Q: What chemical problem does this site on a bacterial SprT-like family protein pose for a nanobody?

A: It mixes nonpolar and polar surface. Helices present alanine and leucine beside glutamine and histidine, with strands, loops and charged side chains nearby. A binder has to cover the greasy parts while finding partners for the polar groups it buries. The structures and binding changes described here all come from computation, not from measurement.

Q: The target sequence is: MSREDAAARRLYAWEDRVVAPRDTSLVPFAQLQALVDHVWAAEGLRFPPRVRPLPRQARRTVARATRLAIEAPPELPSWVLLHELAHAMTSTAEGESAGHGPAFVGLYLGLLVRHARMPEAELVASLRTAGIDIDLAARPAFLG

The starting nanobody is: EVQLVESGGGLVQAGGSLRLSCVASGIIDESNLMAWYRQPPGNERDWVATILNDIPVYADSVKGRFTVSRDNAKNTLYLQMNSLEPEDTATYYCWDSKRKIWGQGTLVTVSS

Predicted structure:
């Protein structure tokens, strides 16, 4: 198992235990772009990613993101939308990505705190207990 | 078992205002996505506004004119509609995403 695969599995296990129980809201597809636009602007960013349907043949993916697009199912948990927004924030238009590394985790944590109103101290402590590195100073990849 | 009951619809002149209410028979909180939809006569139900974690978001056609809010102590969702236009004529429905339930609707008619 690669280091990236191991980091992703560790993060997913943490999400299932810590994030998902705190946010059970499902967002219908029609509302996703407006939420993306709101969060992106609230973070001081311009040119948000565009939401589009997830291809039927998207293997084991619940949703996915690039800098330019978020591909989503007909409904999506709100915390998963924040996860995909963190991917868009740590990706470039050229396709570079931070994966699930410390920069991703740092930006994702901020989104959960500010937009899902989750308790920062508890999230940080549980991430550290899970052995997940956090870059608290991370900035979006496309901001130089 | 939870029910949503809309009220506040009626006939109003263009440029006027109305405030719709949606009372839930069970507890709602800020983490519960609540939304307003509307169905114009002879058309499909369209999304109008959503509130989640105190974040309000709006369809482009109503942005700047409508305000969604909620009072969790009263289990009530509101839609303040200002600067109403004839195109706003529709039955307005409340939606609870967690429970996947709709209210019965309240009719808004905007006359020119």
């Amino acid at each position: 198992m690669s280091r990236e695969d191991a980091a992703a599995r560790r993060l997913y296990a943490w999400e299932d235990r810590v994030v998902a129980p705190r946010d059970t809201s499902l967002v219908p597809f029609a509302q996703l772009q407006a939420l993306v636009d709101h969060v992106w602007a609230a973070e001081g960013l311009r040119f948000p990613p565009r939401v589009r349907p997830l291809p039927r043949q998207a293997r084991r993916t619940v949703a996915r993101a690039t800098r330019l697009a978020i591909e989503a199912p007909p409904e999506l948990p709100s915390w998963v939308l924040l996860h995909e927004l963190a991917h868009a924030m740590t990706s470039t238009a050229e396709g570079e990505s931070a994966g699930h590394g410390p920069a991703f985790v740092g930006l994702y944590l901020g989104l959960l705190v500010r937009h899902a109103r989750m308790p920062e101290a508890e999230l940080v402590a549980s991430l550290r207990t899970a052995g997940i590195d956090i870059d608290l100073a991370a900035r979006p990849a496309f901001l130089g | 078992e939870v029910q949503l009951v809309e009220s506040g619809g009626g006939l109003v002149q263009a440029g006027g205002s109305l405030r719709l209410s949606c009372v839930a028979s069970g507890i709602i909180d800020e983490s519960n996505l609540m939304a307003w939809y509307r169905q114009p006569p002879g058309n499909e139900r369209d999304w109008v506004a959503t509130i989640l974690n105190d974040i309000p978001v709006y369809a482009d056609s109503v942005k700047g004119r409508f305000t969604v809010s909620r009072d969790n102590a009263k289990n009530t969702l509101y839609l303040q509609m200002n600067s109403l236009e004839p195109e706003d004529t529709a039955t307005y429905y409340c939606w609870d995403s967690k429970r996947k339930i709709w209210g019965q609707g309240t009719l808004v008619t905007v006359s020119s």

How do they meet?

A: With each chain numbered sequentially, not by an antibody scheme, the binder's Tyr37, Trp47 and Thr50 gather around target Gln31. Binder Leu33, Ile55 and Val57 rest against target Val27, His38 and the Ala34/Leu35 pair, respectively. Salt bridges join binder Asp54 to target Arg117 and binder Lys100 to target Glu75. Each trial edits the binder and is compared with the baseline, the best design so far.

Q: Is Asn53 to Ser, in CDR2, a gain-of-affinity edit?

A: No, predicted affinity falls sharply. Asn53 hydrogen-bonds to the backbone of target His115. Serine is also polar but may be too short to reach, and the variant has no reliable docked arrangement to inspect.

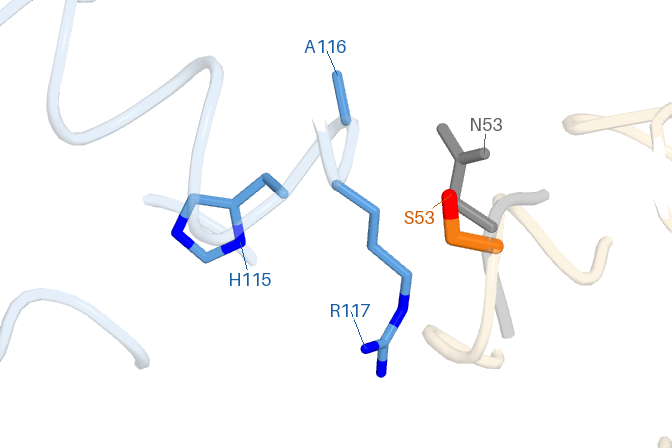
Asn53 to Ser near target His115, Ala116 and Arg117, with the old side chain gray, the new one orange and target residues blue. These views use one predicted model apiece and draw its polar contacts as dashes; the text goes by what most predictions agree on, which may be fewer bonds.

Q: Does Ile55 to Leu, also in CDR2, improve affinity for the target?

A: No, computed affinity drops steeply. Ile55 lies against target His38, whereas the leucine variant cannot be placed with confidence. The residues are isomers, so the position of the branch probably matters, either for fit or for loop shape.

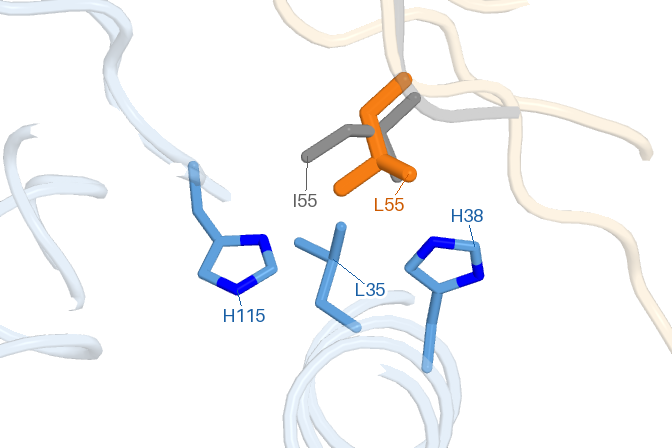
Ile55 to Leu beside target Leu35, His38 and His115.

Q: Following Val57 to Asn in CDR2, how does the binder compare with the baseline?

A: It is predicted to bind far worse. Val57 covers target Ala34 and Leu35, whose side chains offer an amide no hydrogen bonds. The variant's placement is uncertain, but burying a polar group there is a plausible cost.

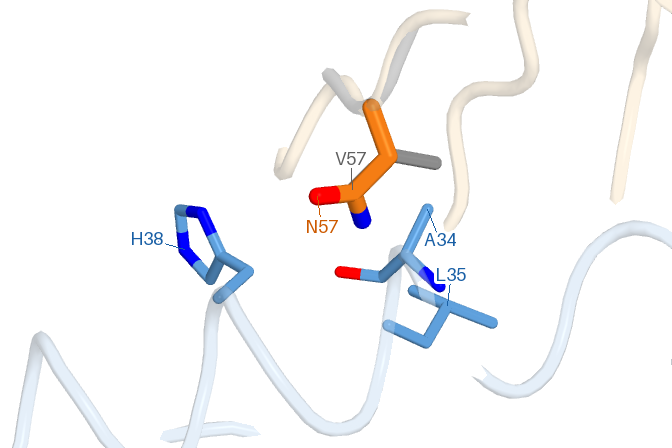
Val57 to Asn, laid onto the earlier design's pose, with target Ala34, Leu35 and His38.

Q: How does Leu33 to Asn, in CDR1, fare?

A: Much worse, by prediction. Leu33 makes a hydrophobic contact with target Val27, and with asparagine no dependable complex emerges. A shorter, polar side chain is presumably a poor partner for valine.

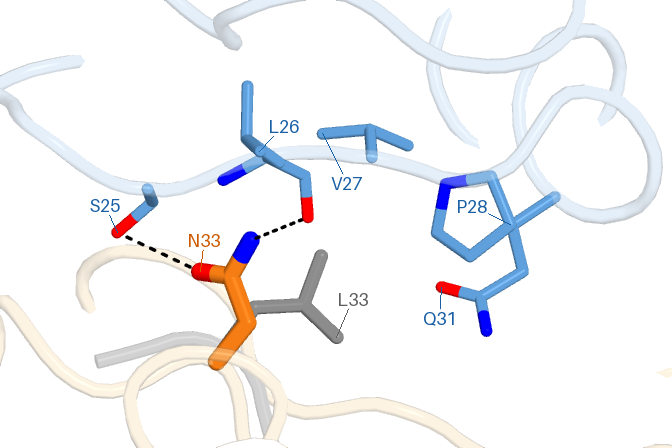
Leu33 to Asn beside target Ser25, Val27 and Gln31.

Q: Is the Lys100 to Met variant, edited in CDR3, a stronger binder?

A: No, it is expected to be weaker. Lys100 forms a salt bridge with target Glu75, while methionine finds no lasting contact. It keeps a long, flexible chain but lacks the charge, which suggests that the charge is what counts.

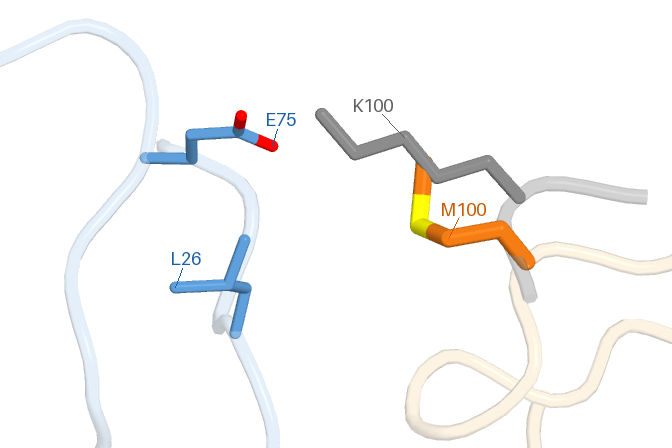
Lys100 to Met with target Leu26 and Glu75.

Q: Does the Val57 to Leu variant lose affinity?

A: No, it gains predicted affinity. Leucine keeps valine's contacts with target Ala34 and Leu35 and also reaches target His38. The extra carbon seems to cover more of the helix while staying nonpolar. Leu57 joins the baseline.

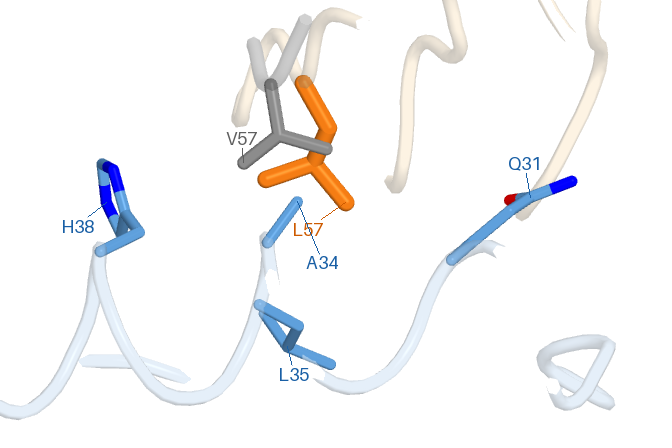
Val57 to Leu against target Ala34, Leu35 and His38.

Q: Does Leu57 to Asp bring a gain in affinity?

A: No, it brings a large modelled loss. Leucine's contacts with target Ala34, Leu35 and His38 give way to an unresolved binding arrangement. As with asparagine, the likely problem is stripping water from a polar group, now a charged one, against a mostly nonpolar patch.

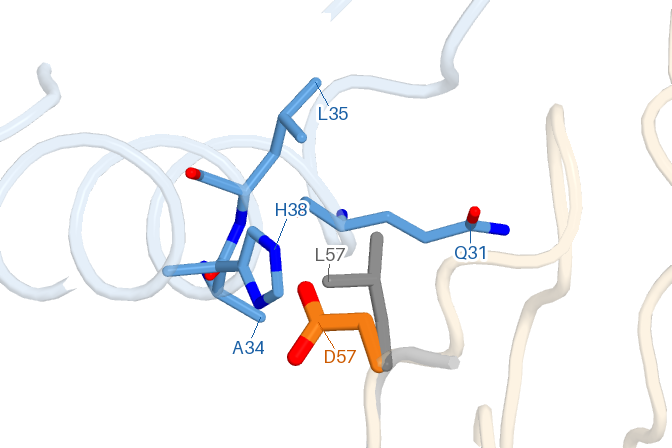
Leu57 to Asp, laid onto the earlier design's pose, with target Ala34, Leu35 and His38.

Q: Does affinity improve with Leu52 to Phe, in CDR2?

A: No, predicted affinity drops. Leu52 touches target Leu35, but the phenyl ring lies against target Ser25 and Ser78 instead, and binder Asn32 loses a hydrogen bond to that Ser25. The ring appears to trade a well-matched greasy partner for polar neighbours.

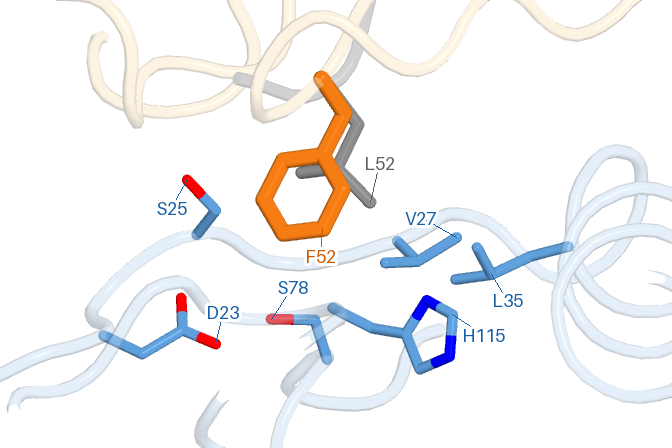
Leu52 to Phe among target Ser25, Leu35 and Ser78.

Q: After Leu33 to Thr, how does binding compare with the baseline?

A: It is comparable in the prediction. Threonine gives up target Val27 and only grazes target Ser25. Binder Leu52 moves from target Leu35 to Ser78, while binder Ile55 picks up that leucine. Binder Asn32 loses its hydrogen bond to target Ser25, and binder Thr50 its packing against target Gln31. The new contacts may offset the losses, but Leu33 stays.

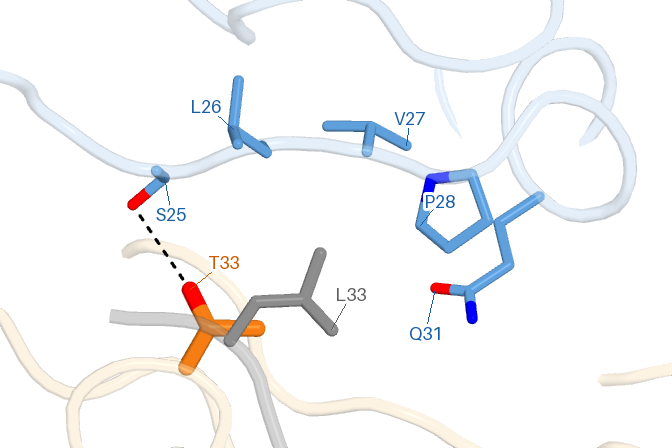
Leu33 to Thr near target Ser25, Val27 and Gln31.

Q: How does Ala35 to Ser, in CDR1, fare against the target?

A: It is predicted to fare better. The binder's Ala35 only brushes target Gln31, whereas serine hydrogen-bonds to it. A glutamine amide can both donate and accept hydrogen bonds, and the hydroxyl likely supplies another partner with little added bulk. Ser35 is carried forward.

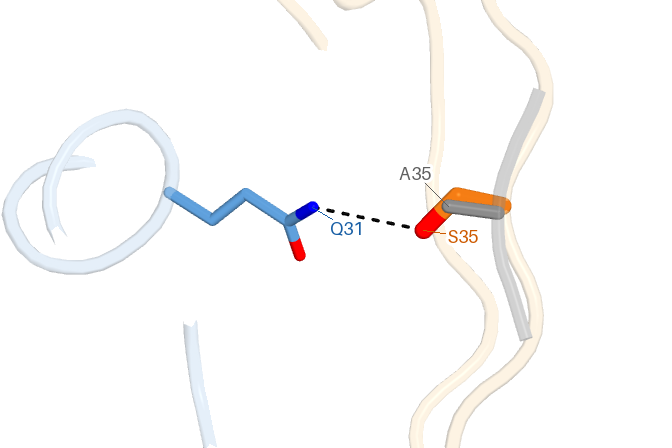
Ala35 to Ser beside target Gln31.

Q: Does Leu52 to Glu give a stronger binder than the baseline?

A: No, a far weaker one is predicted. Leu52 sits against target Leu35, and the glutamate variant has no trustworthy placement. A carboxylate probably suits that hydrophobic neighbour badly. Together with phenylalanine, this points to a moderately sized aliphatic side chain.

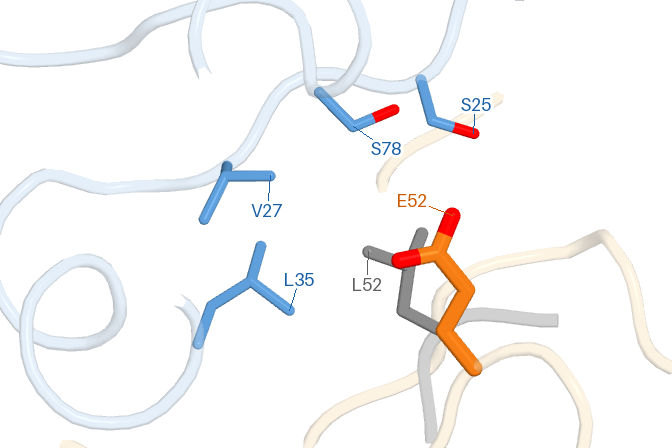
Leu52 to Glu with target Ser25, Val27, Leu35 and Ser78.

Q: Does Tyr58 to Gly, in CDR2, cost affinity?

A: No, computed affinity is essentially preserved. Either residue makes only glancing contact with target Ala34, so the ring seems to contribute little to the interface. The baseline keeps Tyr58.

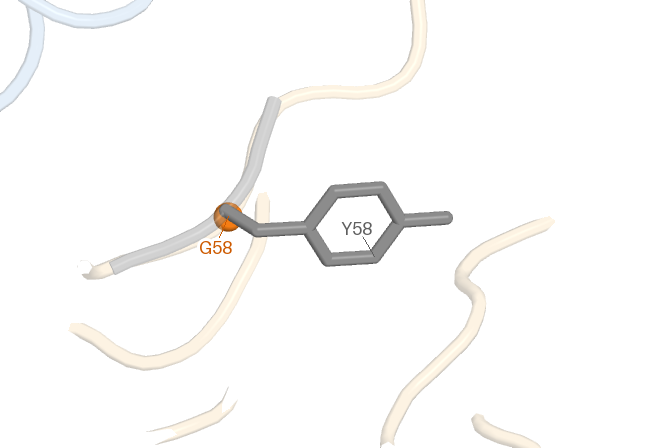
Tyr58 to Gly, with no target residue close enough to be drawn.

Q: Is Glu30 to Met, in CDR1, an affinity-raising edit?

A: Yes, predicted affinity improves. Neither side chain holds a steady contact with the target, and binder Ser97 actually loses its hydrogen bond to the backbone of target Leu26. The contacts do not explain the gain, though removing a charge could act indirectly. Met30 enters the baseline.

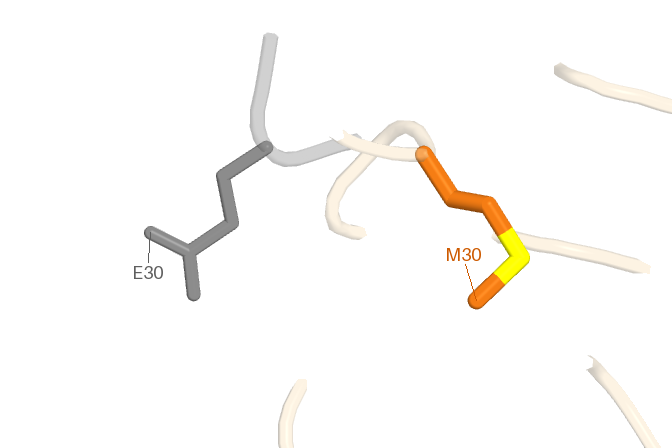
Glu30 to Met, with the old binder laid onto the new pose and no target residue close enough to be drawn.

Q: Does Leu33 to Ala improve affinity?

A: No, modelled affinity drops heavily. Alanine loses target Val27 and finds no stable replacement. The binder also loses the Ser35 hydrogen bond to target Gln31, the Leu57 contact with target His38 and the Trp95 contact with target Pro28. Leu33 may therefore help seat the wider interface.

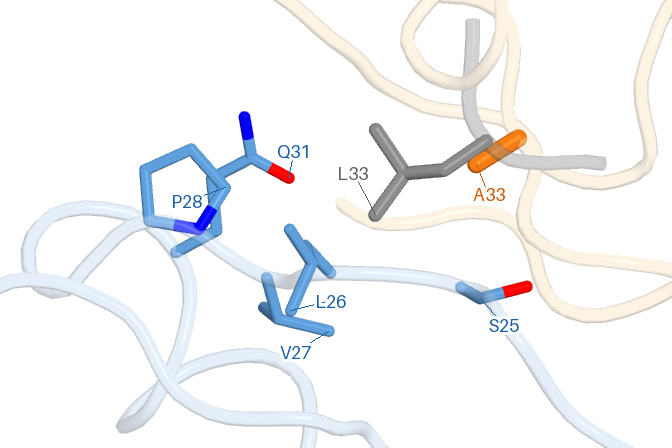
Leu33 to Ala near target Val27, Pro28 and Gln31.

Q: With Asn32 to Pro in CDR1, how does the binder compare?

A: It is expected to bind about as well as the baseline. Asn32 now only skims target Ser25, and proline does the same. The loop apparently tolerates the rigid ring without benefiting, so Asn32 remains.

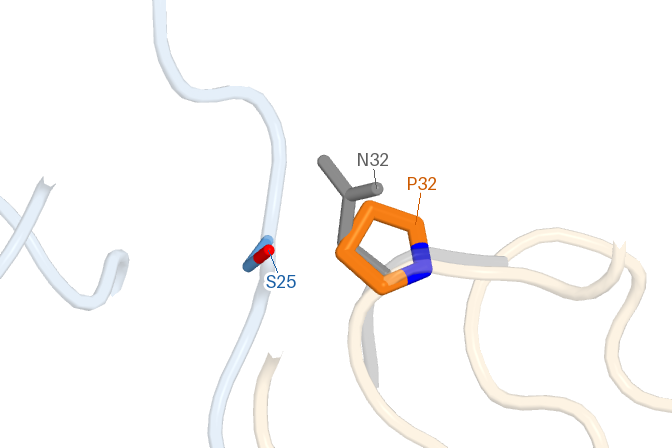
Asn32 to Pro beside target Ser25.

Q: How does the Leu33 to Val variant fare?

A: Far worse, according to the prediction. Valine leans on target Ser25 instead of Val27. Binder Asn32 gains a hydrogen bond to that serine, but binder Ser35, Leu57 and Trp95 lose the same contacts as with alanine. Being hydrophobic seems insufficient without leucine's reach.

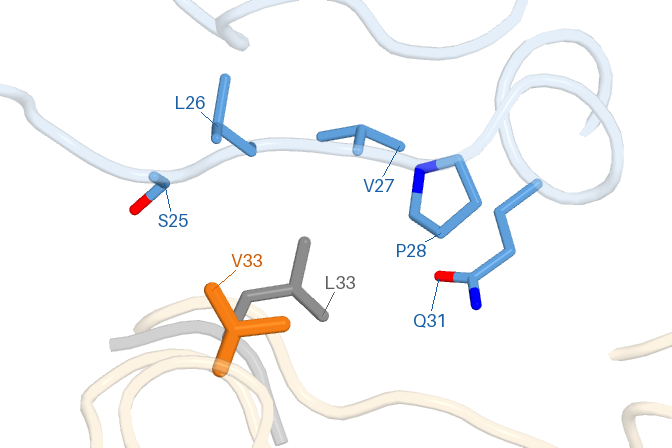
Leu33 to Val with target Ser25, Val27 and Pro28.

Q: Is the Thr50 to Ile variant, edited in CDR2, stronger than the baseline?

A: No, its predicted binding is much weaker. Thr50 both nestles against target Gln31 and hydrogen-bonds to it. Isoleucine keeps the branching but swaps the hydroxyl for an ethyl group. The resulting complex is too uncertain to read, so the missing bond, crowding or both could be responsible.

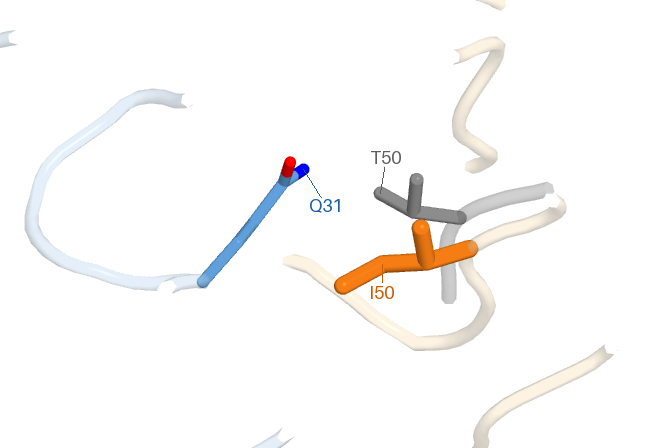
Thr50 to Ile beside target Gln31.

Q: On the present baseline, does Leu33 to Thr lose affinity?

A: Yes, predicted affinity is lost. Threonine exchanges the contact with target Val27 for a hydrogen bond to target Ser25. Binder Ser35 loses its bond to target Gln31, and binder Trp47 and Thr50 lose their packing against target Ala34 and Gln31, respectively. This edit is neutral before Ser35 and Met30 arrive, so its cost seems to depend on context, perhaps because there is now a Ser35 bond to disturb.

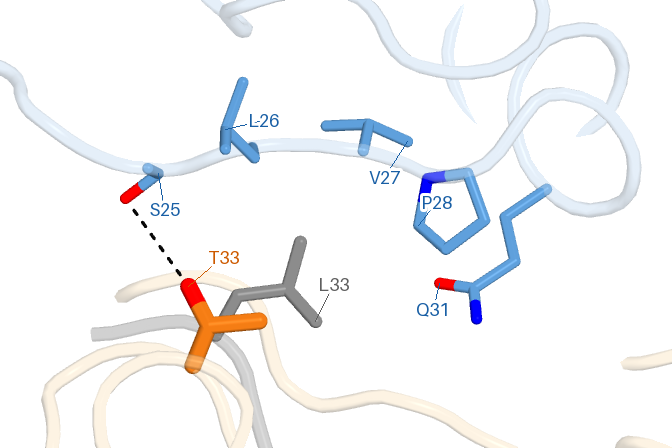
Leu33 to Thr on the baseline carrying Ser35 and Met30, near target Ser25, Val27 and Gln31.

Q: Which design is best overall?

A: The one combining Val57 to Leu, Ala35 to Ser and Glu30 to Met. It is predicted to bind far better than the start, with a confidently modelled interface.

Its sequence is: EVQLVESGGGLVQAGGSLRLSCVASGIIDMSNLMSWYRQPPGNERDWVATILNDIPLYADSVKGRFTVSRDNAKNTLYLQMNSLEPEDTATYYCWDSKRKIWGQGTLVTVSS

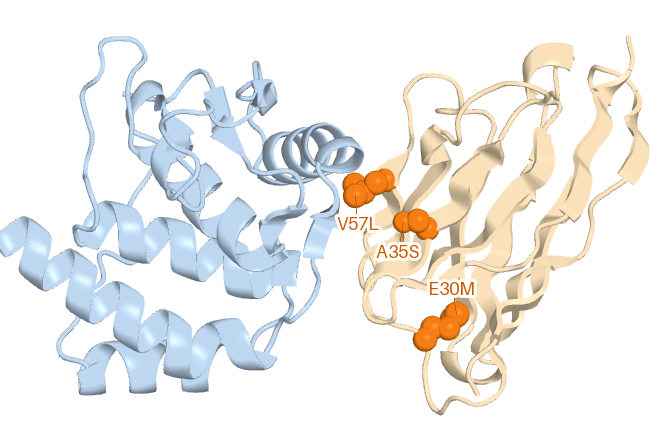
The final complex, with the target pale blue, the binder pale orange and the side chains that differ from the start as orange spheres.

Q: What does this target want from a binder?

A: The predictions favor closely fitted aliphatic side chains over its nonpolar surface: binder Leu33 on target Val27, and binder Leu52, Ile55 and Leu57 over the patch formed by target Ala34, Leu35 and His38. Around target Gln31 they favor hydroxyls, from binder Ser35 and Thr50. They also favor a positive charge at binder position 100, facing target Glu75, along with Asn53 over serine and, for unclear reasons, Met30 over glutamate.

Binder Tyr37 and Trp47 at target Gln31, binder Trp95 at target Pro28 and binder Asp54 at target Arg117 also take part, though no trial tests them. Binder positions 32 and 58 look tolerant.

The predictions argue against polar or charged groups at binder position 57, a charge or aromatic ring at 52, a shorter side chain at 33 and a bulkier, nonpolar one at 50. Shape appears to matter as much as chemical class, since even leucine is a poor predicted substitute for Ile55.